# Editing a minibinder against a DUF2750 protein

We start with a minibinder of 63 residues, built from helices and strands, for which the model finds no settled position on its target. That target is a DUF2750 domain-containing protein from Alteromonadaceae.

Here is the target: MSSQALIDANDRLTTKQRYQSFIEQARKAQQVWTLSDEQGCLIIETGDEKVLLLWSEQALAEHWASKDHANFKALAISLSDLTEKWLPGMANDGFDLAVAPSFAGEGTIVAPLDLADELSSGKIK

And here is our starting design: MSPYERIFERLRRILSGKERERLEAFLKNSKNKRLEFKIGKDGMEVILVDEETGERLHFFLPA

Here is the predicted structure of the unmutated complex.
């Protein structure tokens, strides 16, 4: 499937379906993608909330970034690093995940340990 | 502390009257809920979704 076909199909999903697809594809590929620059990972802050963005595919992350974050690059995180290092650290530090935002910016907020459980089991609760 | 609790406390601070009552009723009565967002330039729209009833509450958190 071409990158544009992947992007178009993903944008036609509902927000819940994009989250479900993220879990399935992350487990299949054994990796996820975030955005980073020379200063570190992109963190969206609003009020006291801090969220890291995740996608299951490089093309989805790059497409989202092209809108307003063109200087950020897609960064791969292995599923083992994500679940063993990133998510536990984020739970300790008060970060959440903003998962699979569409091009319009619509996605699911999930707690780090809940995401780790769902990635480990493949079941969405 | 639940990651959602920071969002709920901020919403409690900025909402008043009937909107705050709707939030509190939702939080008390919803047994299975999901938090969706839409990122904008001036802040973030937050949508609380009751998975059992399909009820959706929309709020705005300024940046």
């Amino acid at each position: 499937m071409s990158s544009q076909a992947l992007i178009d199909a993903n944008d036609r999903l509902t927000t819940k379906q994009r989250y479900q697809s993220f879990i399935e594809q992350a487990r299949k590929a054994q990796q996820v993608w975030t955005l980073s620059d020379e200063q570190g990972c992109l963190i969206i802050e609003t009020g006291d909330e801090k969220v890291l963005l995740l996608w299951s595919e490089q093309a989805l992350a790059e497409h989202w970034a092209s809108k307003d974050h063109a200087n950020f690059k897609a960064l791969a995180i292995s599923l083992s690093d994500l679940t063993e290092k990133w998510l536990p650290g984020m739970a300790n530090d008060g970060f959440d995940l903003a998962v699979a935002p569409s091009f319009a910016g619509e996605g699911t907020i999930v707690a780090p340990l809940d995401l780790a459980d769902e990635l480990s089991s493949g079941k969405i609760k | 502390m639940s990651p959602y609790e920071r969002i709920f406390e901020r919403l409690r601070r900025i909402l008043s009257g009937k909107e705050r009552e709707r939030l509190e009723a939702f939080l008390k009565n919803s047994k299975n809920k999901r938090l969706e967002f839409k990122i904008g330039k001036d802040g973030m729209e937050v949508i609380l979704v009751d998975e059992e009833t399909g009820e959706r509450l929309h709020f705005f958190l300024p940046a």

None of these binders has been made or assayed, so every structure and outcome is a prediction. We compare each variant with the best design so far, which I call the reference. Residues belong to the binder unless I assign them to the target.

## Leu35 to Phe

We change Leu35 to Phe, and the variant comes out behind in the prediction. The edit puts an aromatic ring on the first strand. Neither design docks reliably, so we have no contacts to explain the loss.

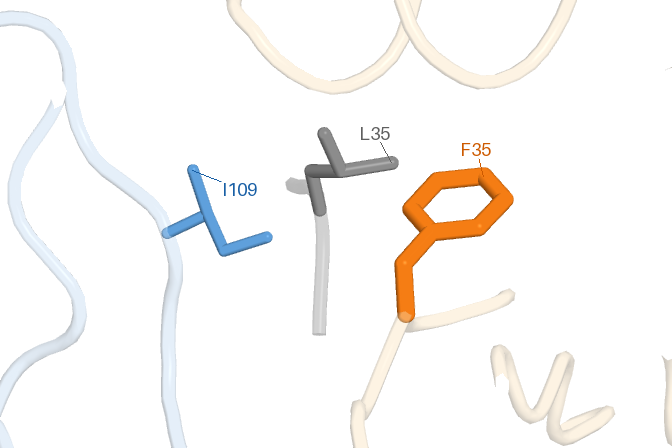
Leu35 to Phe beside target Ile109, with the old side chain in gray, the new one in orange and the target in blue. In every panel, a dashed line is a polar contact in that particular model; the text counts only contacts that most of the models share.

## Arg34 to Tyr and Glu36 to His

With Arg34 to Tyr and Glu36 to His, the design is predicted to bind more weakly. Two charged side chains on the first strand become rings. The placement stays uncertain, and we cannot separate their effects.

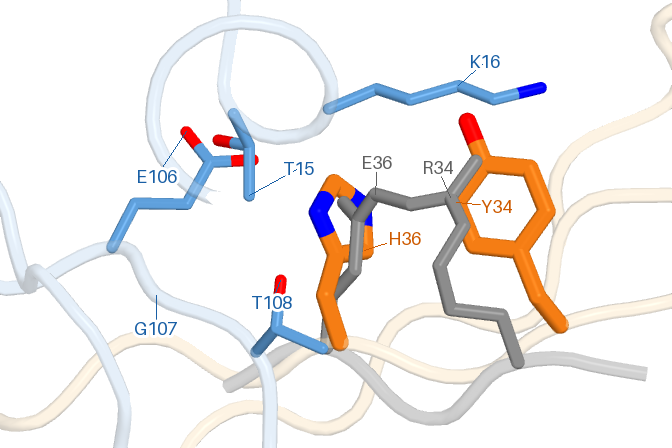
Arg34 to Tyr and Glu36 to His near target Thr15, Lys16 and Thr108.

## Leu35 to Arg and Ile39 to Gln

Pairing Leu35 to Arg with Ile39 to Gln makes binding less likely, by the model. The first strand trades hydrophobic side chains for polar ones, still without a dependable fit. We keep the starting design.

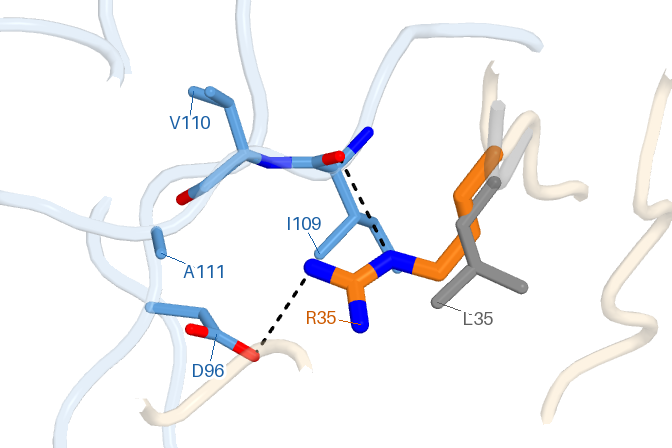
Leu35 to Arg with target Asp96, Ile109, Val110 and Ala111.

## Ile39 to Leu

Now we change Ile39 to Leu, and this comes out ahead in the prediction. The binder takes up a defined position, with the backbone of Leu39 hydrogen-bonded to that of Gly105 in a target strand. Leucine branches one carbon farther from the backbone than isoleucine, which may let the strands meet more comfortably. This becomes our reference.

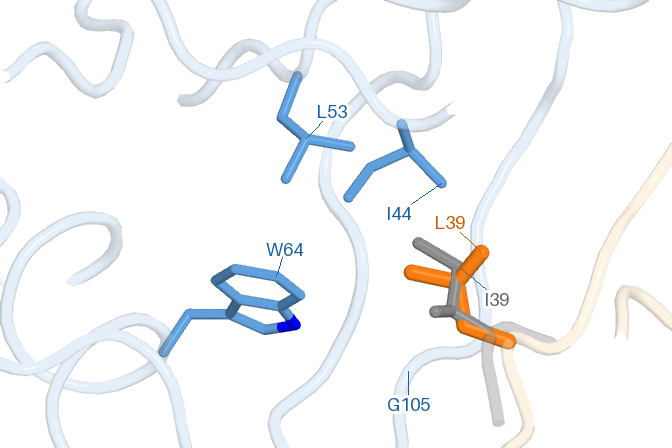
Ile39 to Leu among target Ile44, Leu53, Trp64 and Gly105.

## Ile7 to Lys

Ile7 to Lys weakens predicted binding. In the first helix, Ile7 rests against target Glu49 and Ile109. Lysine keeps the latter contact and forms a salt bridge with the glutamate, while Arg10 gains one with target Asp96. But Arg10 loses its hydrogen bond to the backbone of target Thr46, and Met44 leaves target Ile109. The new charge pairs apparently do not repay the disturbance.

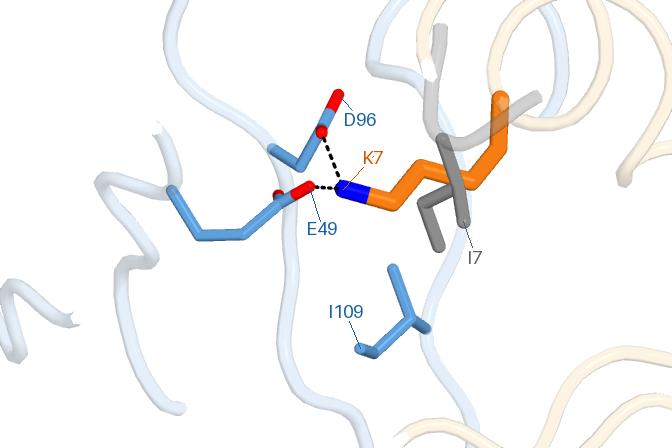
Ile7 to Lys near target Glu49, Asp96 and Ile109, with the old binder overlaid on the new pose.

## Leu35 to Phe, with Leu39 in place

We return to Leu35 to Phe, and the prediction puts it behind the reference. Both residues make a backbone hydrogen bond with target Ile109, but only leucine also nestles against it. I infer that the rigid ring fits this space poorly.

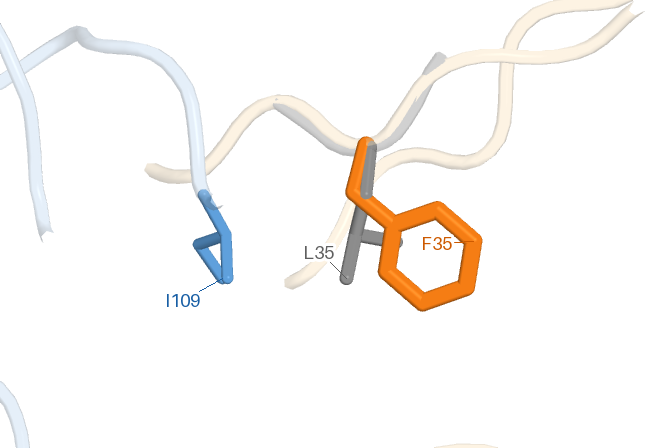
Leu35 to Phe next to target Ile109.

## Ile7 to Ala

Changing Ile7 to Ala leaves the design less likely to bind, by the model. Where isoleucine leans on target Glu49 and Ile109, alanine only grazes target Ile109 and Ala111. Arg10 gains salt bridges with target Glu49 and Asp96, but again loses its bond to target Thr46. Together with the lysine result, this suggests that position 7 needs hydrophobic bulk.

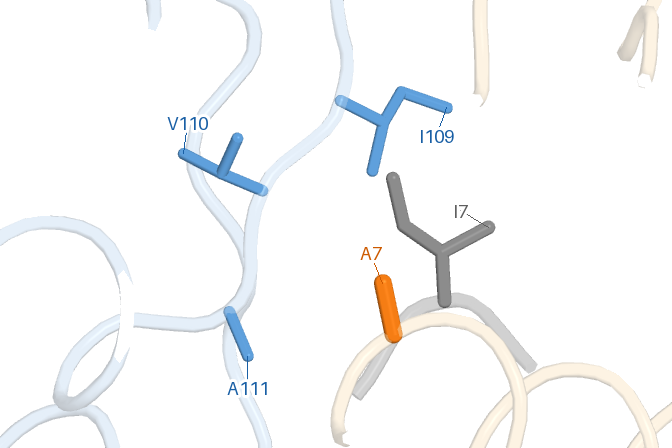
Ile7 to Ala near target Ile109, Val110 and Ala111, with the old binder overlaid on the new pose.

## Leu35 to Ile, Leu39 to Ile and Leu61 to Ser

Together, Leu35 to Ile, Leu39 to Ile and Leu61 to Ser fall far behind in the prediction. In the reference, positions 35 and 39 bond to the target's backbone, and Leu61, on the third strand, brushes target Thr46 and Glu49. The variant has no reliable placement. Restoring the original isoleucine at 39 is a natural suspect, though the other edits may contribute.

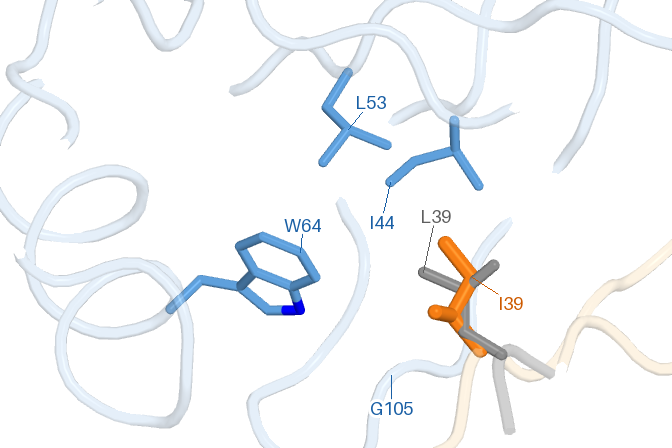
Leu39 to Ile among target Ile44, Leu53, Trp64 and Gly105.

## Glu36 to Asp, Leu39 to Met and Glu51 to Arg

A variant carrying Glu36 to Asp, Leu39 to Met and Glu51 to Arg is predicted to bind much more weakly. Beforehand, Glu36 lies against target Thr15, Leu39 bonds to target Gly105, and the loop residue Glu51 forms a salt bridge with target Lys16. Afterward, the docking is uncertain. Reversing the charge beside that lysine could be costly, but we have not isolated it.

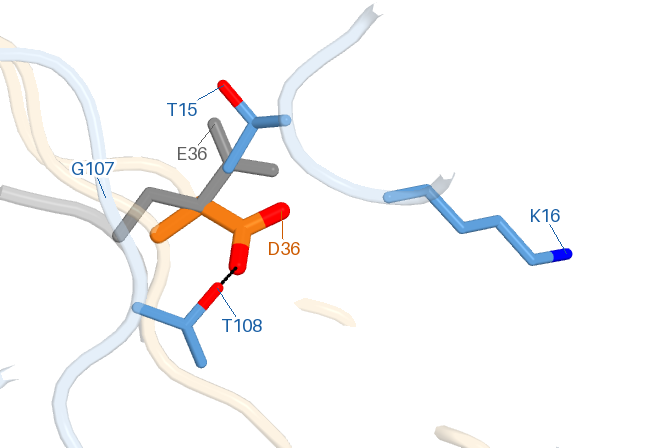
Glu36 to Asp near target Thr15, Lys16, Gly107 and Thr108.

## Arg34 to Lys, Glu36 to Phe and Phe37 to Gln

Combining Arg34 to Lys, Glu36 to Phe and Phe37 to Gln makes binding far less likely, by the model. Arg34 and Glu36 normally meet target Lys16 and Thr15. Phe37 spreads across target Ala98, Pro101, Gly107, Thr108 and Ile109, a largely nonpolar patch that glutamine would probably cover poorly. With all three changed, the binder no longer settles.

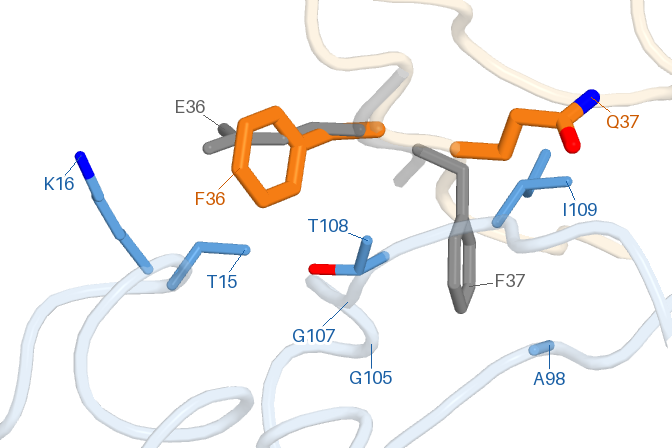
Phe37 to Gln and Glu36 to Phe, overlaid on the earlier pose, near target Thr15, Ala98 and Ile109.

## Arg34 to Met and Leu35 to Lys

Predicted binding drops sharply with Arg34 to Met and Leu35 to Lys. The original side chains lie against target Lys16 and Ile109, respectively, and the variant has no clear position. A charge beside that isoleucine seems unfavorable, although losing the arginine could matter as well.

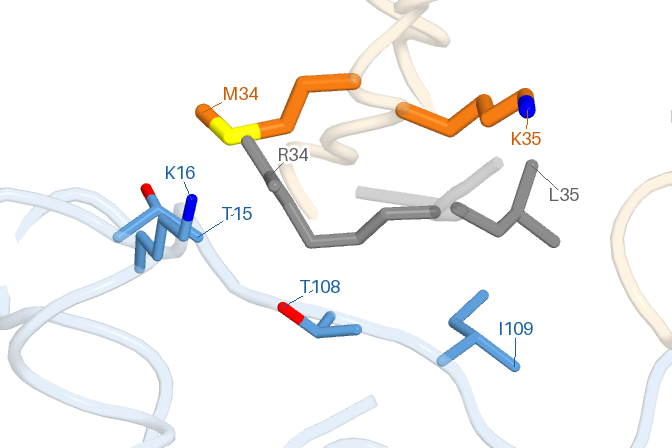
Arg34 to Met and Leu35 to Lys near target Thr15, Lys16, Thr108 and Ile109.

## Arg34 to Gln

On its own, Arg34 to Gln lands far behind in the prediction. Arg34 presses against target Lys16, so you might expect removing its positive charge to relieve repulsion. Instead, the model can no longer place the binder with confidence. The arginine matters in a way these contacts do not explain.

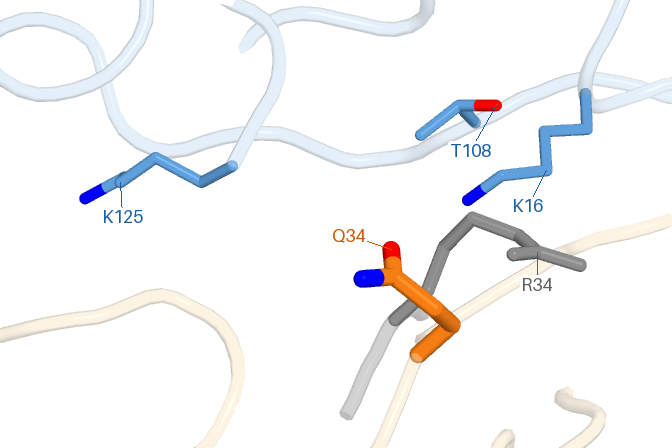
Arg34 to Gln with target Lys16, Thr108 and Lys125.

## Pro3 to Leu

Pro3 to Leu comes out about level in the prediction. In the opening loop, proline touches target Asp96 and Ala111, whereas leucine touches target Asp96, Ile109 and Val110. Arg6 also gains a salt bridge with that aspartate. The exchange brings no clear benefit, so the reference stands.

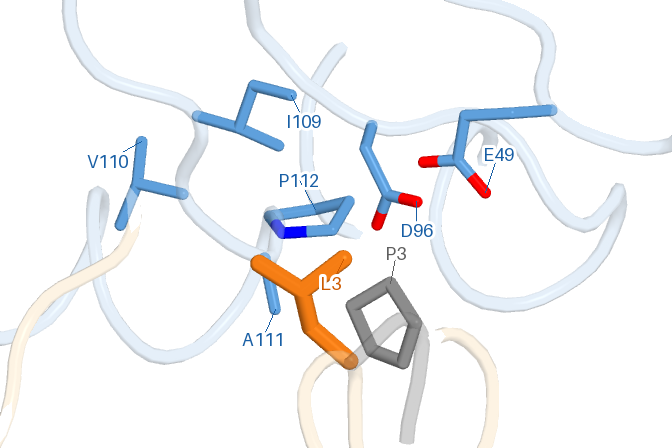
Pro3 to Leu near target Asp96, Ile109, Val110 and Ala111.

## Pro3 to Ser and Leu27 to Ile

With Pro3 to Ser and Leu27 to Ile, the design is predicted to bind more tightly. Serine trades proline's packing for a hydrogen bond to target Asp114. Arg6 now bonds to the backbone of target Gly94 and Phe95, although Leu35 loses its packing against target Ile109.

Position 27, in the second helix, makes no lasting target contact before or after. That points toward the serine, but an effect of Ile27 on the fold remains possible. We carry both forward.

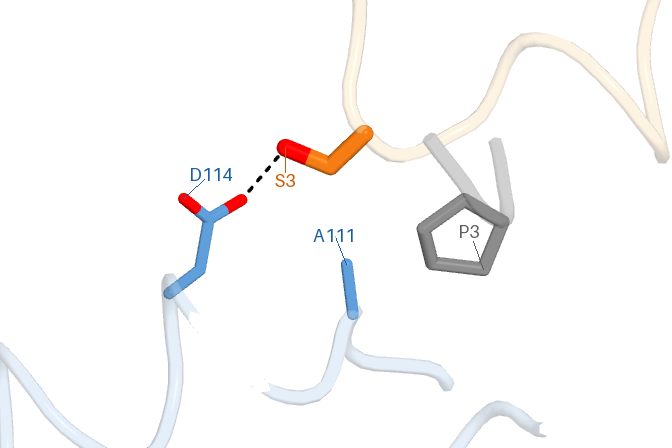
Pro3 to Ser near target Ala111 and Asp114, with the old binder overlaid on the new pose.

## Ser3 to Leu, Leu39 to Val and Met44 to Ile

The model makes binding much less likely after Ser3 to Leu, Leu39 to Val and Met44 to Ile. In our current reference, Ser3 bonds to target Asp114, Leu39 leans on target Trp64, and Met44, on the second strand, meets target Thr46 and Ile109. The variant loses its defined position. Valine, like isoleucine, branches next to the backbone and may suit position 39 poorly, but any of these edits could be responsible.

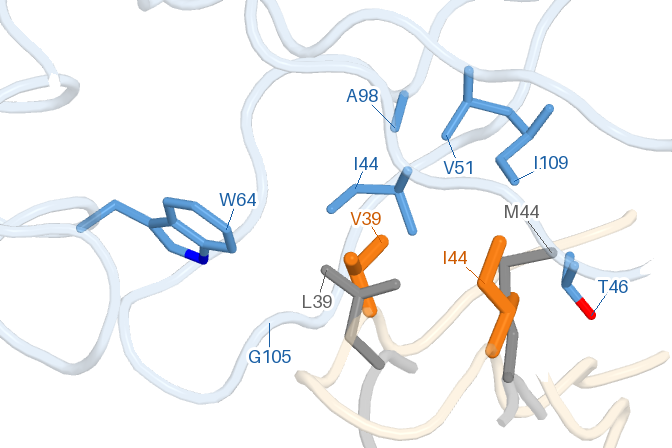
Leu39 to Val and Met44 to Ile near target Thr46, Trp64, Gly105 and Ile109.

## Met1 to Ser, Arg13 to Lys and Gly40 to Glu

Together, Met1 to Ser, Arg13 to Lys and Gly40 to Glu move ahead in the prediction. Ser1 just reaches target Asp114, where methionine has no regular partner. In the first helix, position 13 loses its salt bridge with target Asp48, and position 40, on the first strand, has no persistent contact either way. These contacts leave the gain unexplained. All three edits join the reference.

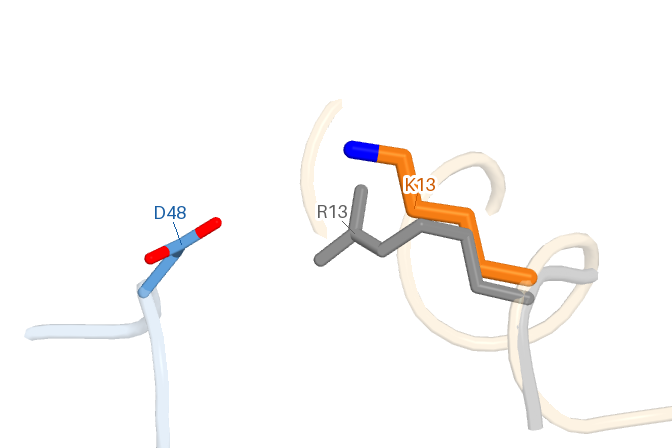
Arg13 to Lys beside target Asp48.

## Tyr4 to Asn and Leu35 to Val

Pairing Tyr4 to Asn with Leu35 to Val makes binding more likely, by the model. In the opening loop, tyrosine rests on target Val110, while asparagine only skims that residue and its neighbors. Val35 keeps both the backbone bond and the packing that Leu35 has with target Ile109 in this reference. The Ser3 backbone gains a hydrogen bond to target Asp114, so perhaps the smaller side chains let the binder seat better. We keep both edits without knowing their shares.

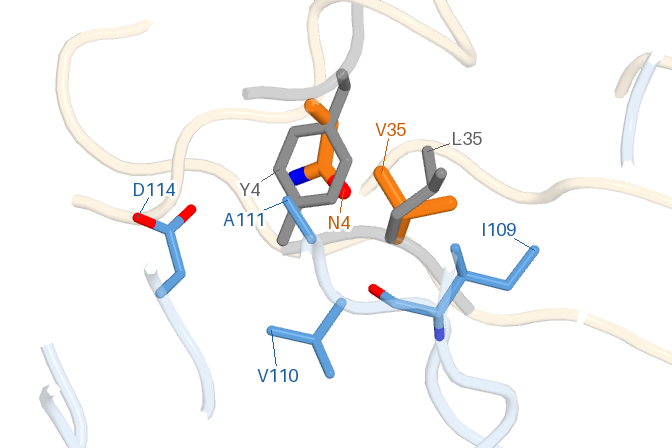
Tyr4 to Asn and Leu35 to Val near target Ile109, Val110, Ala111 and Asp114.

## Ile14 to Val

Ile14 to Val leaves predicted binding essentially unchanged. Neither side chain at this first-helix position holds a contact with the target. The Ser3 backbone bond to target Asp114 and the Leu39 contact with target Trp64 drop away without an evident cost. We retain Ile14.

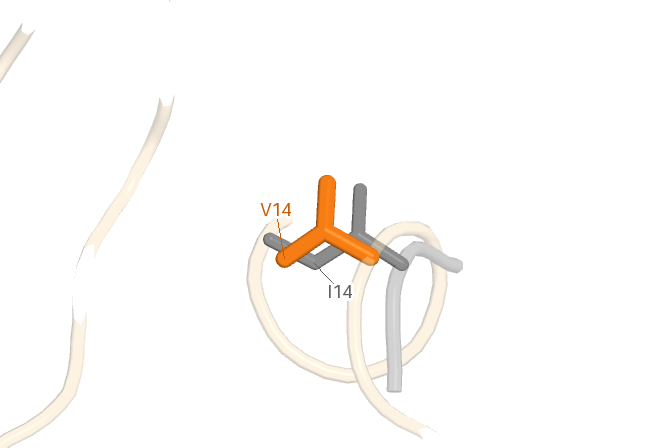
Ile14 to Val, with no target residue near enough to draw.

## Asn4 to Leu, Arg10 to Val and Leu39 to Lys

With Asn4 to Leu, Arg10 to Val and Leu39 to Lys, the variant is predicted to bind far more weakly. Asn4 has only light contacts to lose, but Arg10 lies along target Asp48 and Glu49, and Leu39 against target Trp64. We remove a positive charge from an acidic patch and add one at a hydrophobic contact. Either could explain why the binder now lacks a dependable position.

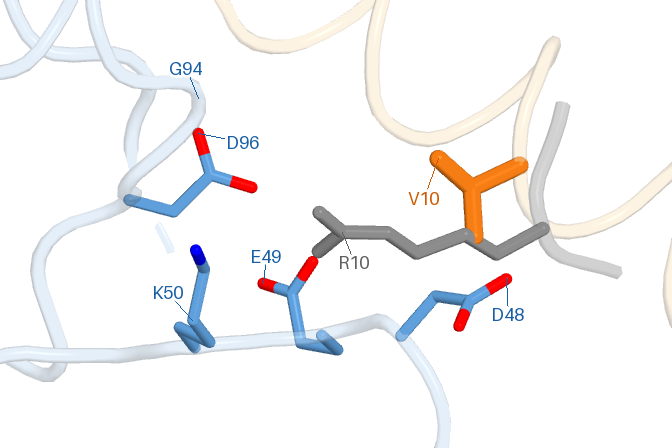
Arg10 to Val, overlaid on the earlier pose, near target Asp48, Glu49 and Asp96.

## The resulting design and what the target asks for

Our best design is the reference reached with Tyr4 to Asn and Leu35 to Val. It also carries Met1 to Ser, Pro3 to Ser, Arg13 to Lys, Leu27 to Ile, Ile39 to Leu and Gly40 to Glu. It comes out far ahead of the start in the prediction, with a confidently modelled interface.

Here is its sequence: SSSNERIFERLRKILSGKERERLEAFIKNSKNKRVEFKLEKDGMEVILVDEETGERLHFFLPA

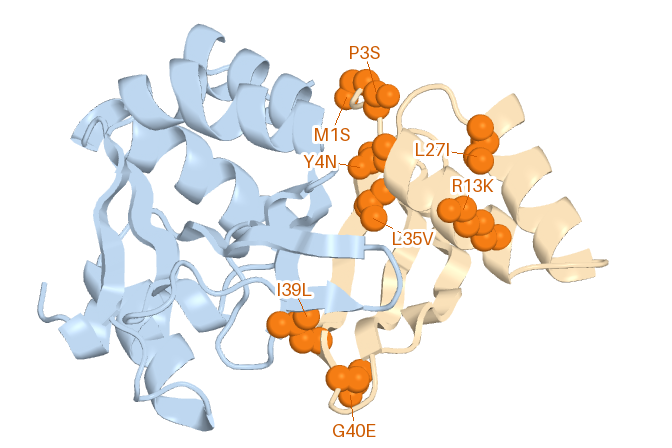
The whole final complex, with the target in pale blue, the binder in pale orange and side chains that differ from the start as orange spheres.

So what do the predictions favor? At the center is a binder strand whose backbone pairs with the target's: Val35 with target Ile109, Phe37 with target Gly107, and Leu39 with target Gly105. They favor a modest aliphatic side chain at 35 and leucine at 39, against target Trp64. Phe37 covers a broad patch and Met44 meets target Thr46 and Ile109. Both look worth keeping hydrophobic, though neither is edited alone.

Beside the strand, the predictions favor hydrophobic bulk at position 7, with polar contacts around it. Ser3 bonds to target Asp114, Arg6 to the backbone of target Gly94, and Arg10 lies along target Asp48 and Glu49. In the final model, Lys13 does form a salt bridge with that Asp48. Near target Lys16, the favored arrangement keeps the acidic Glu51 and, despite its like charge, Arg34.

The clearest things to avoid are phenylalanine at 35, isoleucine at 39, alanine or lysine at 7, and glutamine at 34. Positive charges at 35 or 39 also look unfavorable, though we see them only alongside other edits. And as position 7 suggests, extra salt bridges need not improve predicted binding when they come at the expense of a close fit.